Engineer: What surface of the target does the binder cover?

Analyst: A mixed one. It combines a helix with greasy and small polar residues, a loop rich in prolines and arginines, a short strand with aromatic side chains, and a second stretch that offers an acidic residue and exposed backbone. The target is a DinB-like domain-containing protein from Deinococcus, and the binder is a 78-residue minibinder. Every structure and every verdict here is computed by a model that scores predicted interfaces; none is a laboratory measurement.

Engineer: These are the two chains we start from.

Target: MTPQEEIEERTAELRRLGATGDEVAARLERELDAFERAVAGAQARWHVPLPGREWTAAQEAEHVLLVNESSARIAALLASDRPLRPVPRTPGEERDGKRQAPEGTRPGPGQPWEALAERHQAARAQLLALAAQAGDDPGRTFFHPFMGDLTALDWLRMAAYHIGHHRRQLEGAG

Starting binder: MSEELKEILKEAKEVAEEYMLIEVIFGYVDLRELYEALLEVLRENAEKYMTEEEKERKARRFVREFLEEVRERRRRRR

Backbone model:
């Protein structure tokens, strides 16, 4: 399978997370609700490294927030009528078979949830609002280092997947 | 601040934010590309927002400065 065929397959898998904006919004809402419950459940061990993981619950939550914020801004850009500027096409890095988080989404040493909560709610509201409006215009994409050219709604699908992935890590600590 | 200047600043902020998204996702930004993109915003807006009155004021100032330079050169020769 060629690298292009692998990216197309990953994109097709991503789109099964919701065919329409309403379906993506519903999935985002379910994953965000479950994430918030997982955060609540992890408070007693907030600053303790997760079993078998490099990051603490605090760091996992901050990483999710940073990805949610950037995903929302990318989706908003793609949903707008602004001209798109060229985006690098640098593939993401994998180490020992694991995808490496982009540097701009890596957490700091860990913050109390209360320090992140307002930003989390703002990003949540933006993601849900964008899902209701965003589309799958193949002419308006932003390159994702691991998934290839993603539309506005694809970035929101990826956000829903990513929230679920890290939410399961938080639940494992519980 | 004039409405024209506010529009230029808004567009410049949008360009900067797009390059910041690139930095977040890819871990780098080409500062030369950012600089050139910002210059393009300024160039495109200079012609759009410069009034005939502003053009005339710049022309008058240029002519005055040129004439002052000529007078200074003539004074030094005499």
């Amino acid at each position: 399978m060629t690298p292009q065929e692998e990216i197309e397959e990953r994109t097709a898998e991503l789109r099964r997370l919701g065919a329409t904006g309403d379906e993506v919004a519903a999935r985002l809402e379910r994953e965000l609700d479950a994430f918030e419950r997982a955060v609540a459940g992890a408070q007693a061990r907030w600053h303790v490294p997760l079993p078998g993981r490099e990051w603490t619950a605090a760091q996992e939550a901050e990483h999710v927030l940073l990805v949610n914020e950037s995903s929302a801004r990318i989706a908003a850009l793609l949903a707008s009528d602004r001209p798109l500027r060229p985006v690098p096409r640098t593939p993401g890095e994998e180490r020992d078979g694991k995808r490496q988080a982009p540097e701009g989404t890596r957490p700091g040493p860990g913050q109390p949830w209360e320090a992140l909560a307002e930003r989390h709610q703002a990003a949540r509201a933006q993601l849900l609002a964008l899902a209701a409006q965003a589309g799958d215009d193949p002419g308006r994409t932003f390159f994702h280092p691991f998934m290839g050219d993603l539309t506005a709604l694809d970035w929101l699908r990826m956000a829903a997947y990513h929230i679920g992935h890290h939410r399961r890590q938080l639940e494992g600590a519980g | 601040m004039s409405e024209e200047l506010k529009e230029i600043l808004k567009e410049a902020k949008e360009v900067a934010e797009e390059y910041m998204l690139i930095e977040v996702i890819f871990g780098y930004v080409d500062l030369r590309e950012l600089y050139e993109a910002l210059l393009e915003v300024l160039r495109e807006n200079a012609e759009k927002y410069m009034t005939e009155e502003e053009k005339e004021r710049k022309a008058r100032r240029f002519v005055r400065e040129f004439l002052e330079e000529v007078r200074e050169r003539r004074r030094r020769r005499r």

Which residues matter at the outset?

Analyst: Mostly helix 1 of the binder. Its L21 lies against the target's R73 and I74, I25 against I74 and P145, and I22 against P88. F26 sits among V87, P88, T90, F143 and P145. Binder E14 and E18 form salt bridges with target R82 and R85, and E18 also touches L77. V24 shares a backbone hydrogen bond with G104. Just past the helix, Y28 contacts P88 and hydrogen-bonds to T90.

Engineer: Round one is L21S+I22W, both in helix 1. For binding to the target, is this an upgrade or a downgrade?

Analyst: A downgrade in the predictions, and a large one, so the start remains the best design so far. L21 had covered R73 and I74, and I22 had covered P88. The model finds no reliable placement for S21 or W22. Serine is small and polar, so it probably gives up greasy contact that leucine supplied, though the two changes can't be separated.

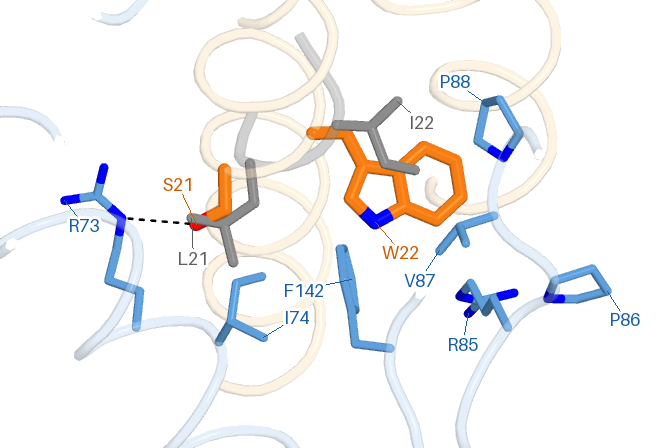
Close-up of L21S and I22W, with the old side chains in gray, the new ones in orange and target residues including R73, I74 and P88 in blue. Dashes in these pictures mark polar contacts in a single prediction; the text follows the consensus of the predictions, so the two can differ.

Engineer: Next, on the same starting design, E18M+I25M in helix 1 with A37F in helix 2. Is this variant a stronger binder than the best design so far?

Analyst: No, it is predicted to be much weaker, and the start stays in place. E18 had paired with R85 while touching L77, I25 had rested on I74 and P145, and A37 had only grazed R85. No new contacts can be read with confidence. Methionine has no charge to offer R85, which may be part of the loss.

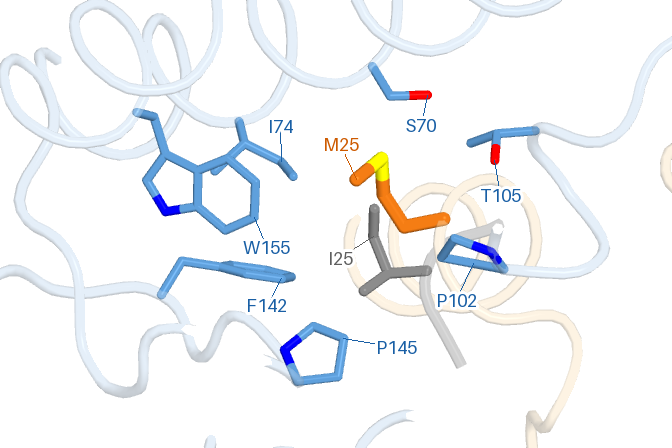
Close-up of I25M, with target residues including S70, I74, P145 and W155.

Engineer: Now L21I+F26Y in helix 1, plus E65G in helix 3. Does this compromise binding relative to the best design so far?

Analyst: Yes, the model expects it to, by a plain margin, and the start is kept. L21 and F26 both have greasy neighbors on the target, while E65 had no lasting contact there. The new pose is too uncertain to interpret. Tyrosine brings a polar hydroxyl to F26's largely nonpolar surroundings, a possible cost, but the round doesn't isolate it.

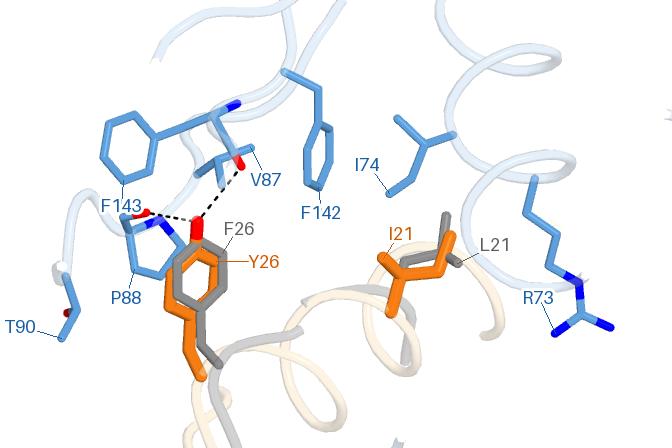
Close-up of L21I and F26Y, with target residues including R73, I74, V87, P88 and F143.

Engineer: Then L21F in helix 1 with A37D+V41A in helix 2. Does this variant hold on to the target more tightly?

Analyst: Seemingly not; its predicted grip loosens greatly, and the start is still the best design so far. L21 had covered R73 and I74, whereas A37 and V41 had made only marginal contact with R85. Phenylalanine is greasy too, but bulkier than leucine, so size may matter here. Without a dependable pose, that remains a guess.

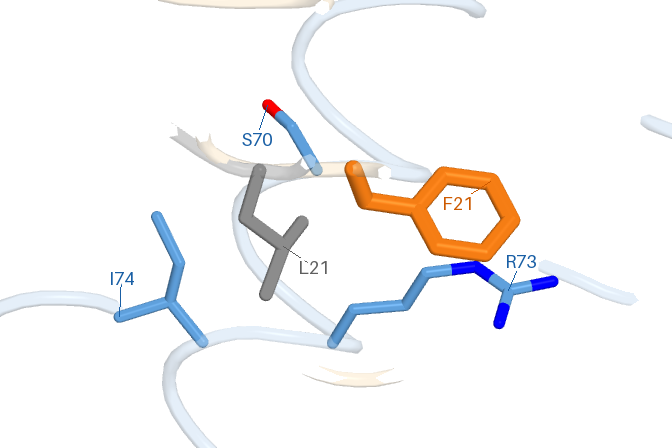
Close-up of L21F, with target residues S70, R73 and I74.

Engineer: Three changes in helix 1: L21M+V24A+F26Y. Upgrade or downgrade?

Analyst: A downgrade, predicted to be large, so nothing is carried forward. L21 and F26 lose their original side chains again, and V24, which lies against G104 as well as bonding to it through backbone, is cut back to alanine. Alanine offers less surface, which may contribute. The model gives no trustworthy view of the replacements, so the blame can't be divided.

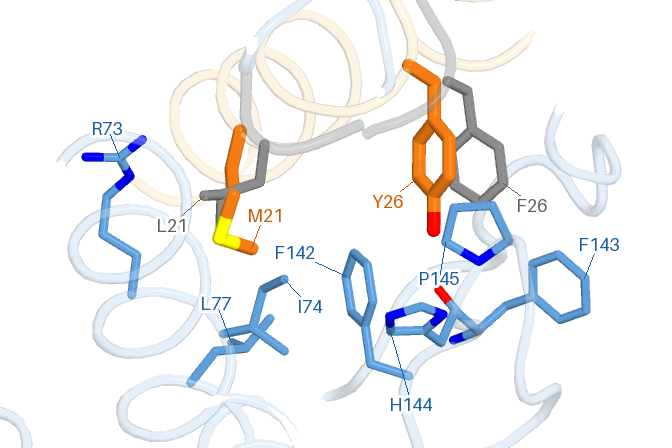
Close-up of L21M and F26Y, with target residues including R73, I74, F143 and P145.

Engineer: Still from the start, E18Q+I25Y in helix 1 and R77Q in helix 3. Is this a stronger binder than the best design so far?

Analyst: Yes, stronger by prediction, and all three changes are carried forward. Q18 loses the salt bridge with R85, but its side chain now hydrogen-bonds to the backbone of P83 and R85, and it still touches L77. Y25 keeps I74 and P145, adds P102, T105 and W155, and hydrogen-bonds to S70. Q77, like R77 before it, has no lasting contact. Tyrosine's mix of aromatic surface and hydroxyl plausibly suits this mixed patch, though the gain belongs to the set.

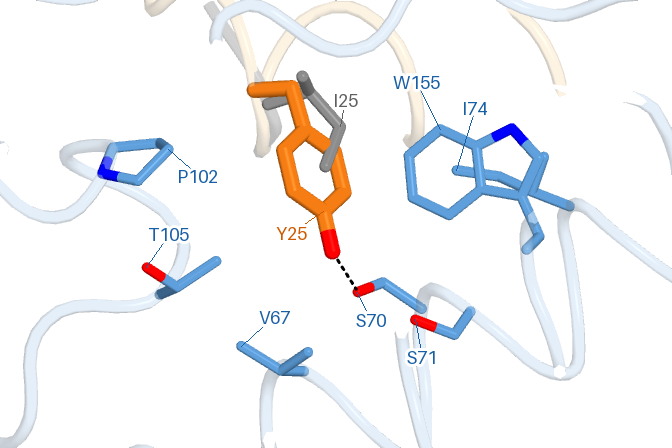
Close-up of I25Y, with target residues including S70, I74, P102, T105 and W155.

Engineer: From that new best, Q18N+Y25A. Does it compromise binding?

Analyst: Yes, heavily, according to the model, and Q18 and Y25 stay. Q18 had been bonding to the loop backbone at P83 and R85, and Y25 had been reaching S70, I74, P102, T105, P145 and W155. Alanine can supply neither the aromatic surface nor the hydroxyl, a likely reason for some of the loss. The replacement contacts themselves are not predicted confidently.

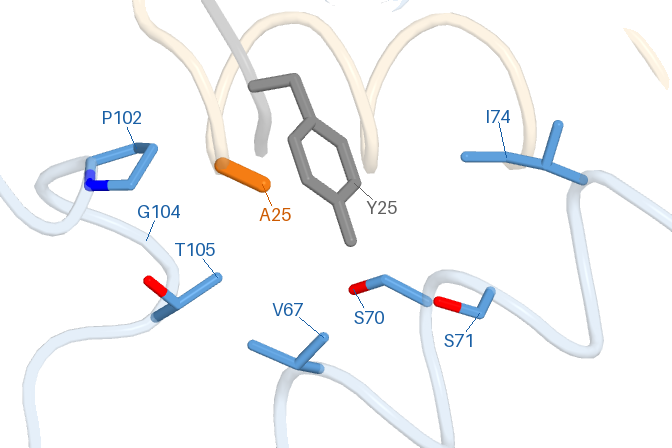
Close-up of Y25A, with target residues including S70, I74, P102 and T105.

Engineer: Next, E17M+Y19N+L21F, all in helix 1. Does this variant hold on more tightly?

Analyst: Seemingly not; its grip is expected to loosen greatly, and the best design so far is unchanged. Y19 had been stacking up contact with R85 and hydrogen-bonding to it, L21 had covered S70, R73, I74 and F142, and E17 had only brushed R73 and R82. Asparagine is polar but lacks tyrosine's aromatic ring, so it probably covers R85 less well. No firm pose shows which change does the harm.

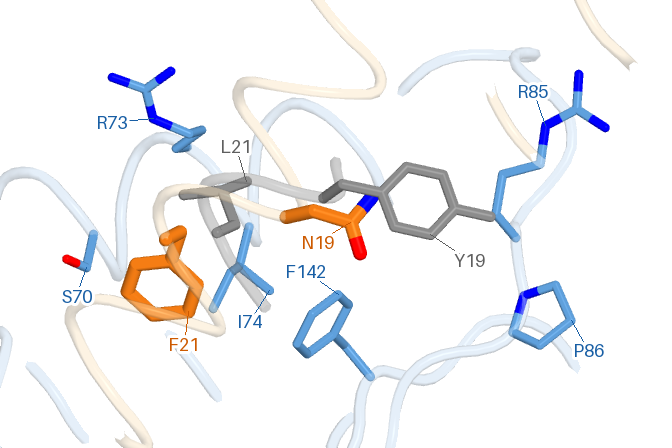
Close-up of Y19N and L21F, with target residues including R73, I74, R85 and F142.

Engineer: Now E14P+F26Y, again in helix 1. Upgrade or downgrade?

Analyst: A downgrade, and a large one in the predictions, so neither change is kept. E14 had been lying against R82, and F26 among V87, P88, T90, F143 and P145. Proline generally disrupts the middle of a helix and carries no charge for R82, so it is a reasonable suspect. F26Y is present too, and the modelled placement is too unsure to choose between them.

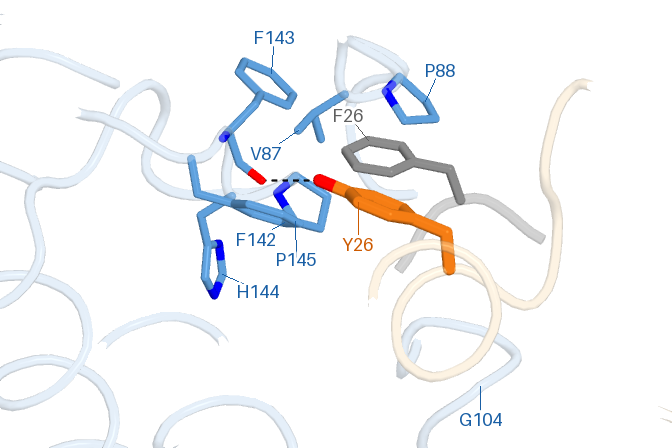
Close-up of F26Y, with target residues including V87, P88, F143 and P145.

Engineer: L21P in helix 1 with A37L in helix 2. Is it stronger than the best design so far?

Analyst: No, it is predicted to be far weaker, and L21 and A37 remain. L21 is well buried against S70, R73, I74 and F142, while A37 barely meets R85. Proline may well disturb the helix that carries most of the interface. No confident contacts emerge to test that idea.

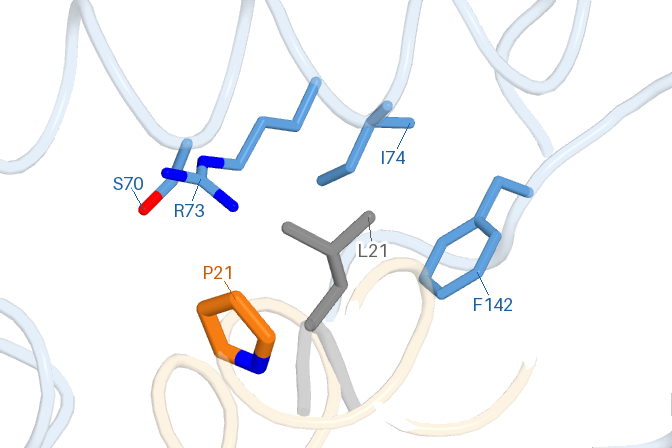
Close-up of L21P, with target residues S70, R73, I74 and F142.

Engineer: E11Q+Q18N, both in helix 1. Does this compromise binding?

Analyst: Yes, badly, in the model's estimate, and both changes are dropped. This time the contacts are legible. N18 still touches L77 and bonds to the backbone of P83, but it loses R85. Y19 loses its hydrogen bond to R85, and L21 gives up S70 and F142 while gaining L77. Y25 gains hydrogen bonds to G104 and H144, evidently not enough. Residue 11 touches nothing lasting either way, so asparagine's shorter side chain is the likelier cause.

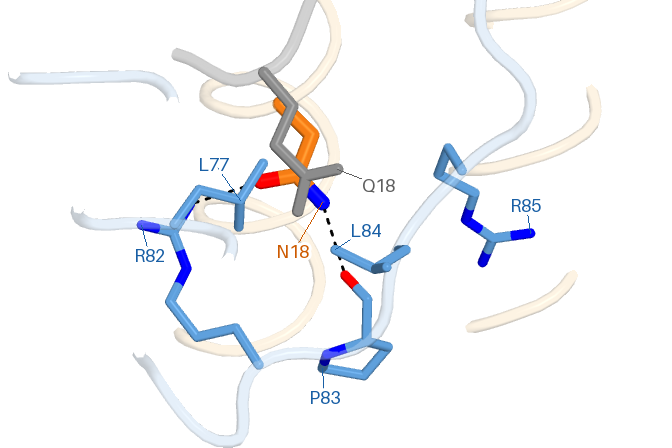
Close-up of Q18N, with target residues L77, R82, P83, L84 and R85.

Engineer: M20K+E23W, two helix 1 positions without lasting target contact. Does this hold on more tightly?

Analyst: Seemingly yes, and by a large predicted margin, so both changes are carried forward. W23 now lies against the target's E103 and G104. Nearby, binder R73 hydrogen-bonds to the backbone of G104, binder R74 forms a salt bridge with E103, and Q77 bonds to the backbone of E103. K20 sits near the target's R73, a like charge that should not help by itself. Replacing an acid near E103 with a broad aromatic probably eases repulsion and adds surface, but the pair was tried only together.

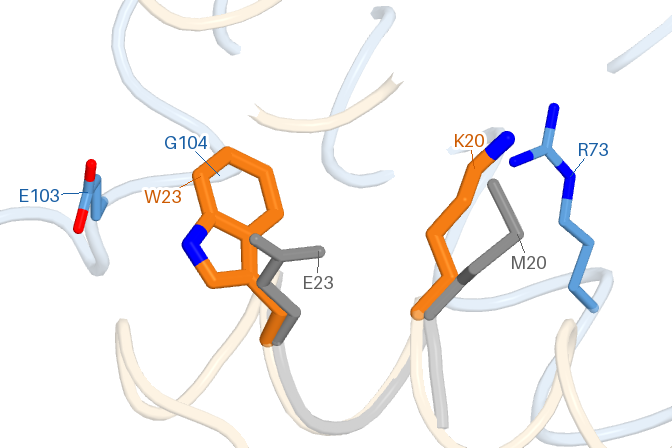
Close-up of M20K and E23W, with target residues R73, E103 and G104.

Engineer: With those in place, V24I in helix 1, Y28K in the following loop and E52D in helix 3. Upgrade or downgrade?

Analyst: A downgrade, predicted to be large, so the best design so far stands. I24 keeps its backbone bond to G104 and adds contact with S70. K28 loses both P88 and T90, and residue 52 touches nothing before or after. Elsewhere, W23 and binder R74 lose E103, and binder R73 loses G104. Losing the charge pairing with E103 fits the drop, but the contacts don't show which change sets it off.

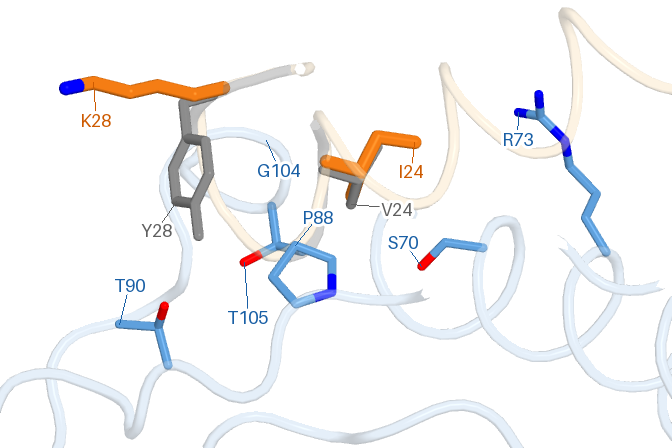
Close-up of V24I and Y28K, with target residues including S70, P88, T90 and G104.

Engineer: I8V in helix 1 with E56K+R57E in helix 3. Is this stronger than the best design so far?

Analyst: No, it is predicted to be equivalent, and the existing design is kept. None of the three positions has a lasting target contact before or after. That distance from the interface probably explains why even two charge reversals matter so little.

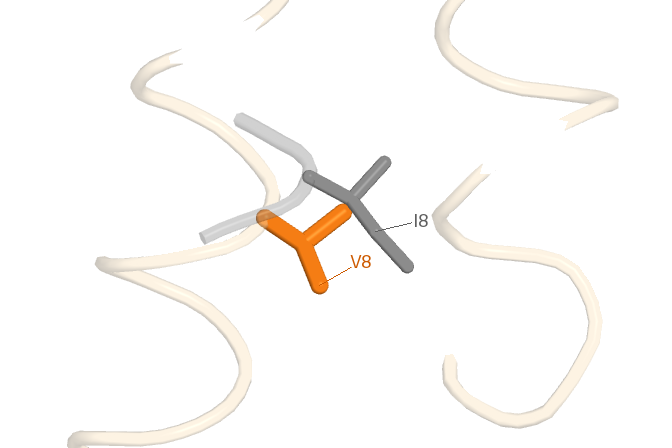
Close-up of I8V, with no target residue close enough to be drawn.

Engineer: E14W+Q18E in helix 1, plus R74Y in helix 3. Does it compromise binding?

Analyst: Yes, heavily, by the model's reckoning, and all three are left out. W14 touches L77 and R82 but gives up the salt bridge with R82. E18 gains a salt bridge with R85 but loses the bond to P83's backbone. Y74 loses contact with E103, and I22 loses V87. Two charge pairings disappear and one appears, which may account for part of the fall; the share of each change is unknown.

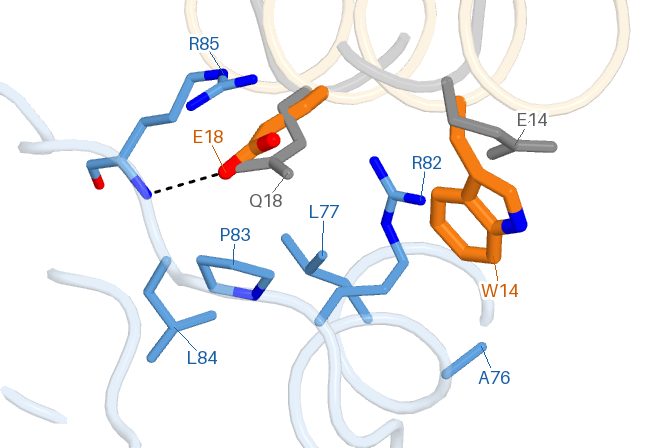
Close-up of E14W and Q18E, with target residues including L77, R82, P83 and R85.

Engineer: E17D in helix 1, with Y28K+K48G in loops. Does this hold on more tightly?

Analyst: Seemingly not; its predicted grip stays similar, so the best design so far is retained. K28 again loses P88 and T90, while positions 17 and 48 have no lasting contact either way. Y28's contacts therefore look dispensable in this setting, and Y28K alone is a poor explanation for the earlier large drop alongside V24I and E52D.

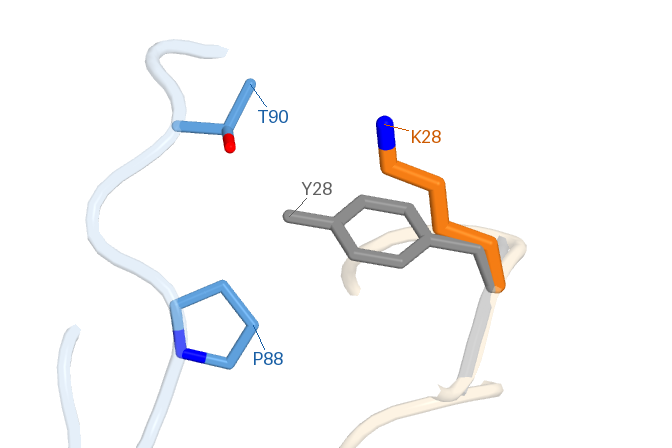
Close-up of Y28K, with target residues P88 and T90.

Engineer: And E17D+V24I, both in helix 1. Upgrade or downgrade?

Analyst: Neither; the model expects a sideways move, and the design stays as it was. D17 just grazes R73. I24 keeps the backbone bond to G104 and adds S70, as it did before. Isoleucine is only slightly larger than valine and equally greasy, which probably makes it an easy substitute.

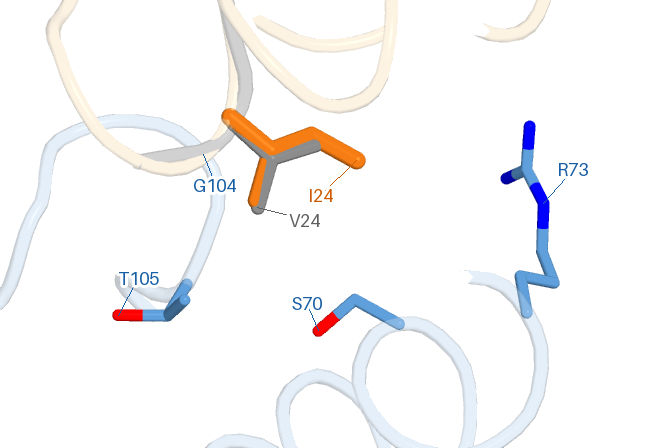
Close-up of V24I, with target residues S70, R73, G104 and T105.

Engineer: So which design comes out best overall?

Analyst: The one carrying E18Q+I25Y+R77Q+M20K+E23W, predicted to be far better than the start.

Best design: MSEELKEILKEAKEVAEQYKLIWVYFGYVDLRELYEALLEVLRENAEKYMTEEEKERKARRFVREFLEEVRERRRRQR

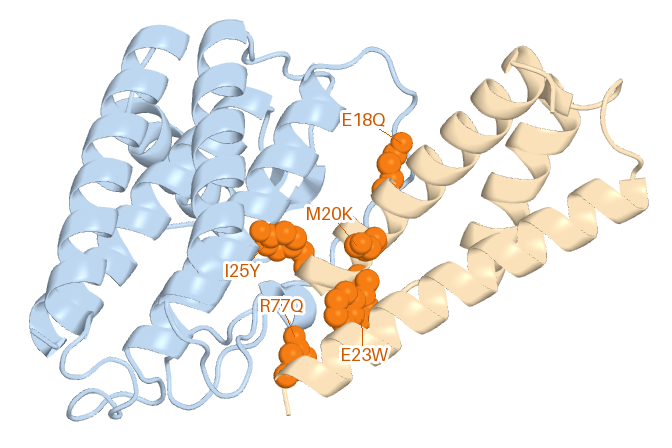
The whole complex, with the target in pale blue, the binder in pale orange and the side chains that differ from the start as orange spheres.

Engineer: What does this target want from a binder?

Analyst: The predictions favor a helix with a greasy core and precise polar contacts around it. At 21, they favor leucine against R73, I74 and F142: serine, isoleucine, phenylalanine, methionine and proline all appear in losing rounds, though never alone. At 26, phenylalanine suits the V87, P88 and F143 surroundings; tyrosine loses each time, always in company.

At 18, glutamine looks best, long enough to reach the loop backbone at P83 and R85. Asparagine falls short twice, and glutamate loses in a mixed round. At 25, tyrosine offers both ring and hydroxyl near S70 and W155. At 23, tryptophan seems to suit E103 and G104, with arginine at 74 supplying the opposite charge to E103. An acid at 14 facing R82 is also worth keeping, since both replacements lose, again in company.

Position 24 accepts valine or isoleucine, and 28 seems to tolerate lysine. What the predictions advise against is proline within helix 1, shortened side chains at 18 or 25, and giving up the charge pairing with E103. Whether any of these designs really binds is still unknown.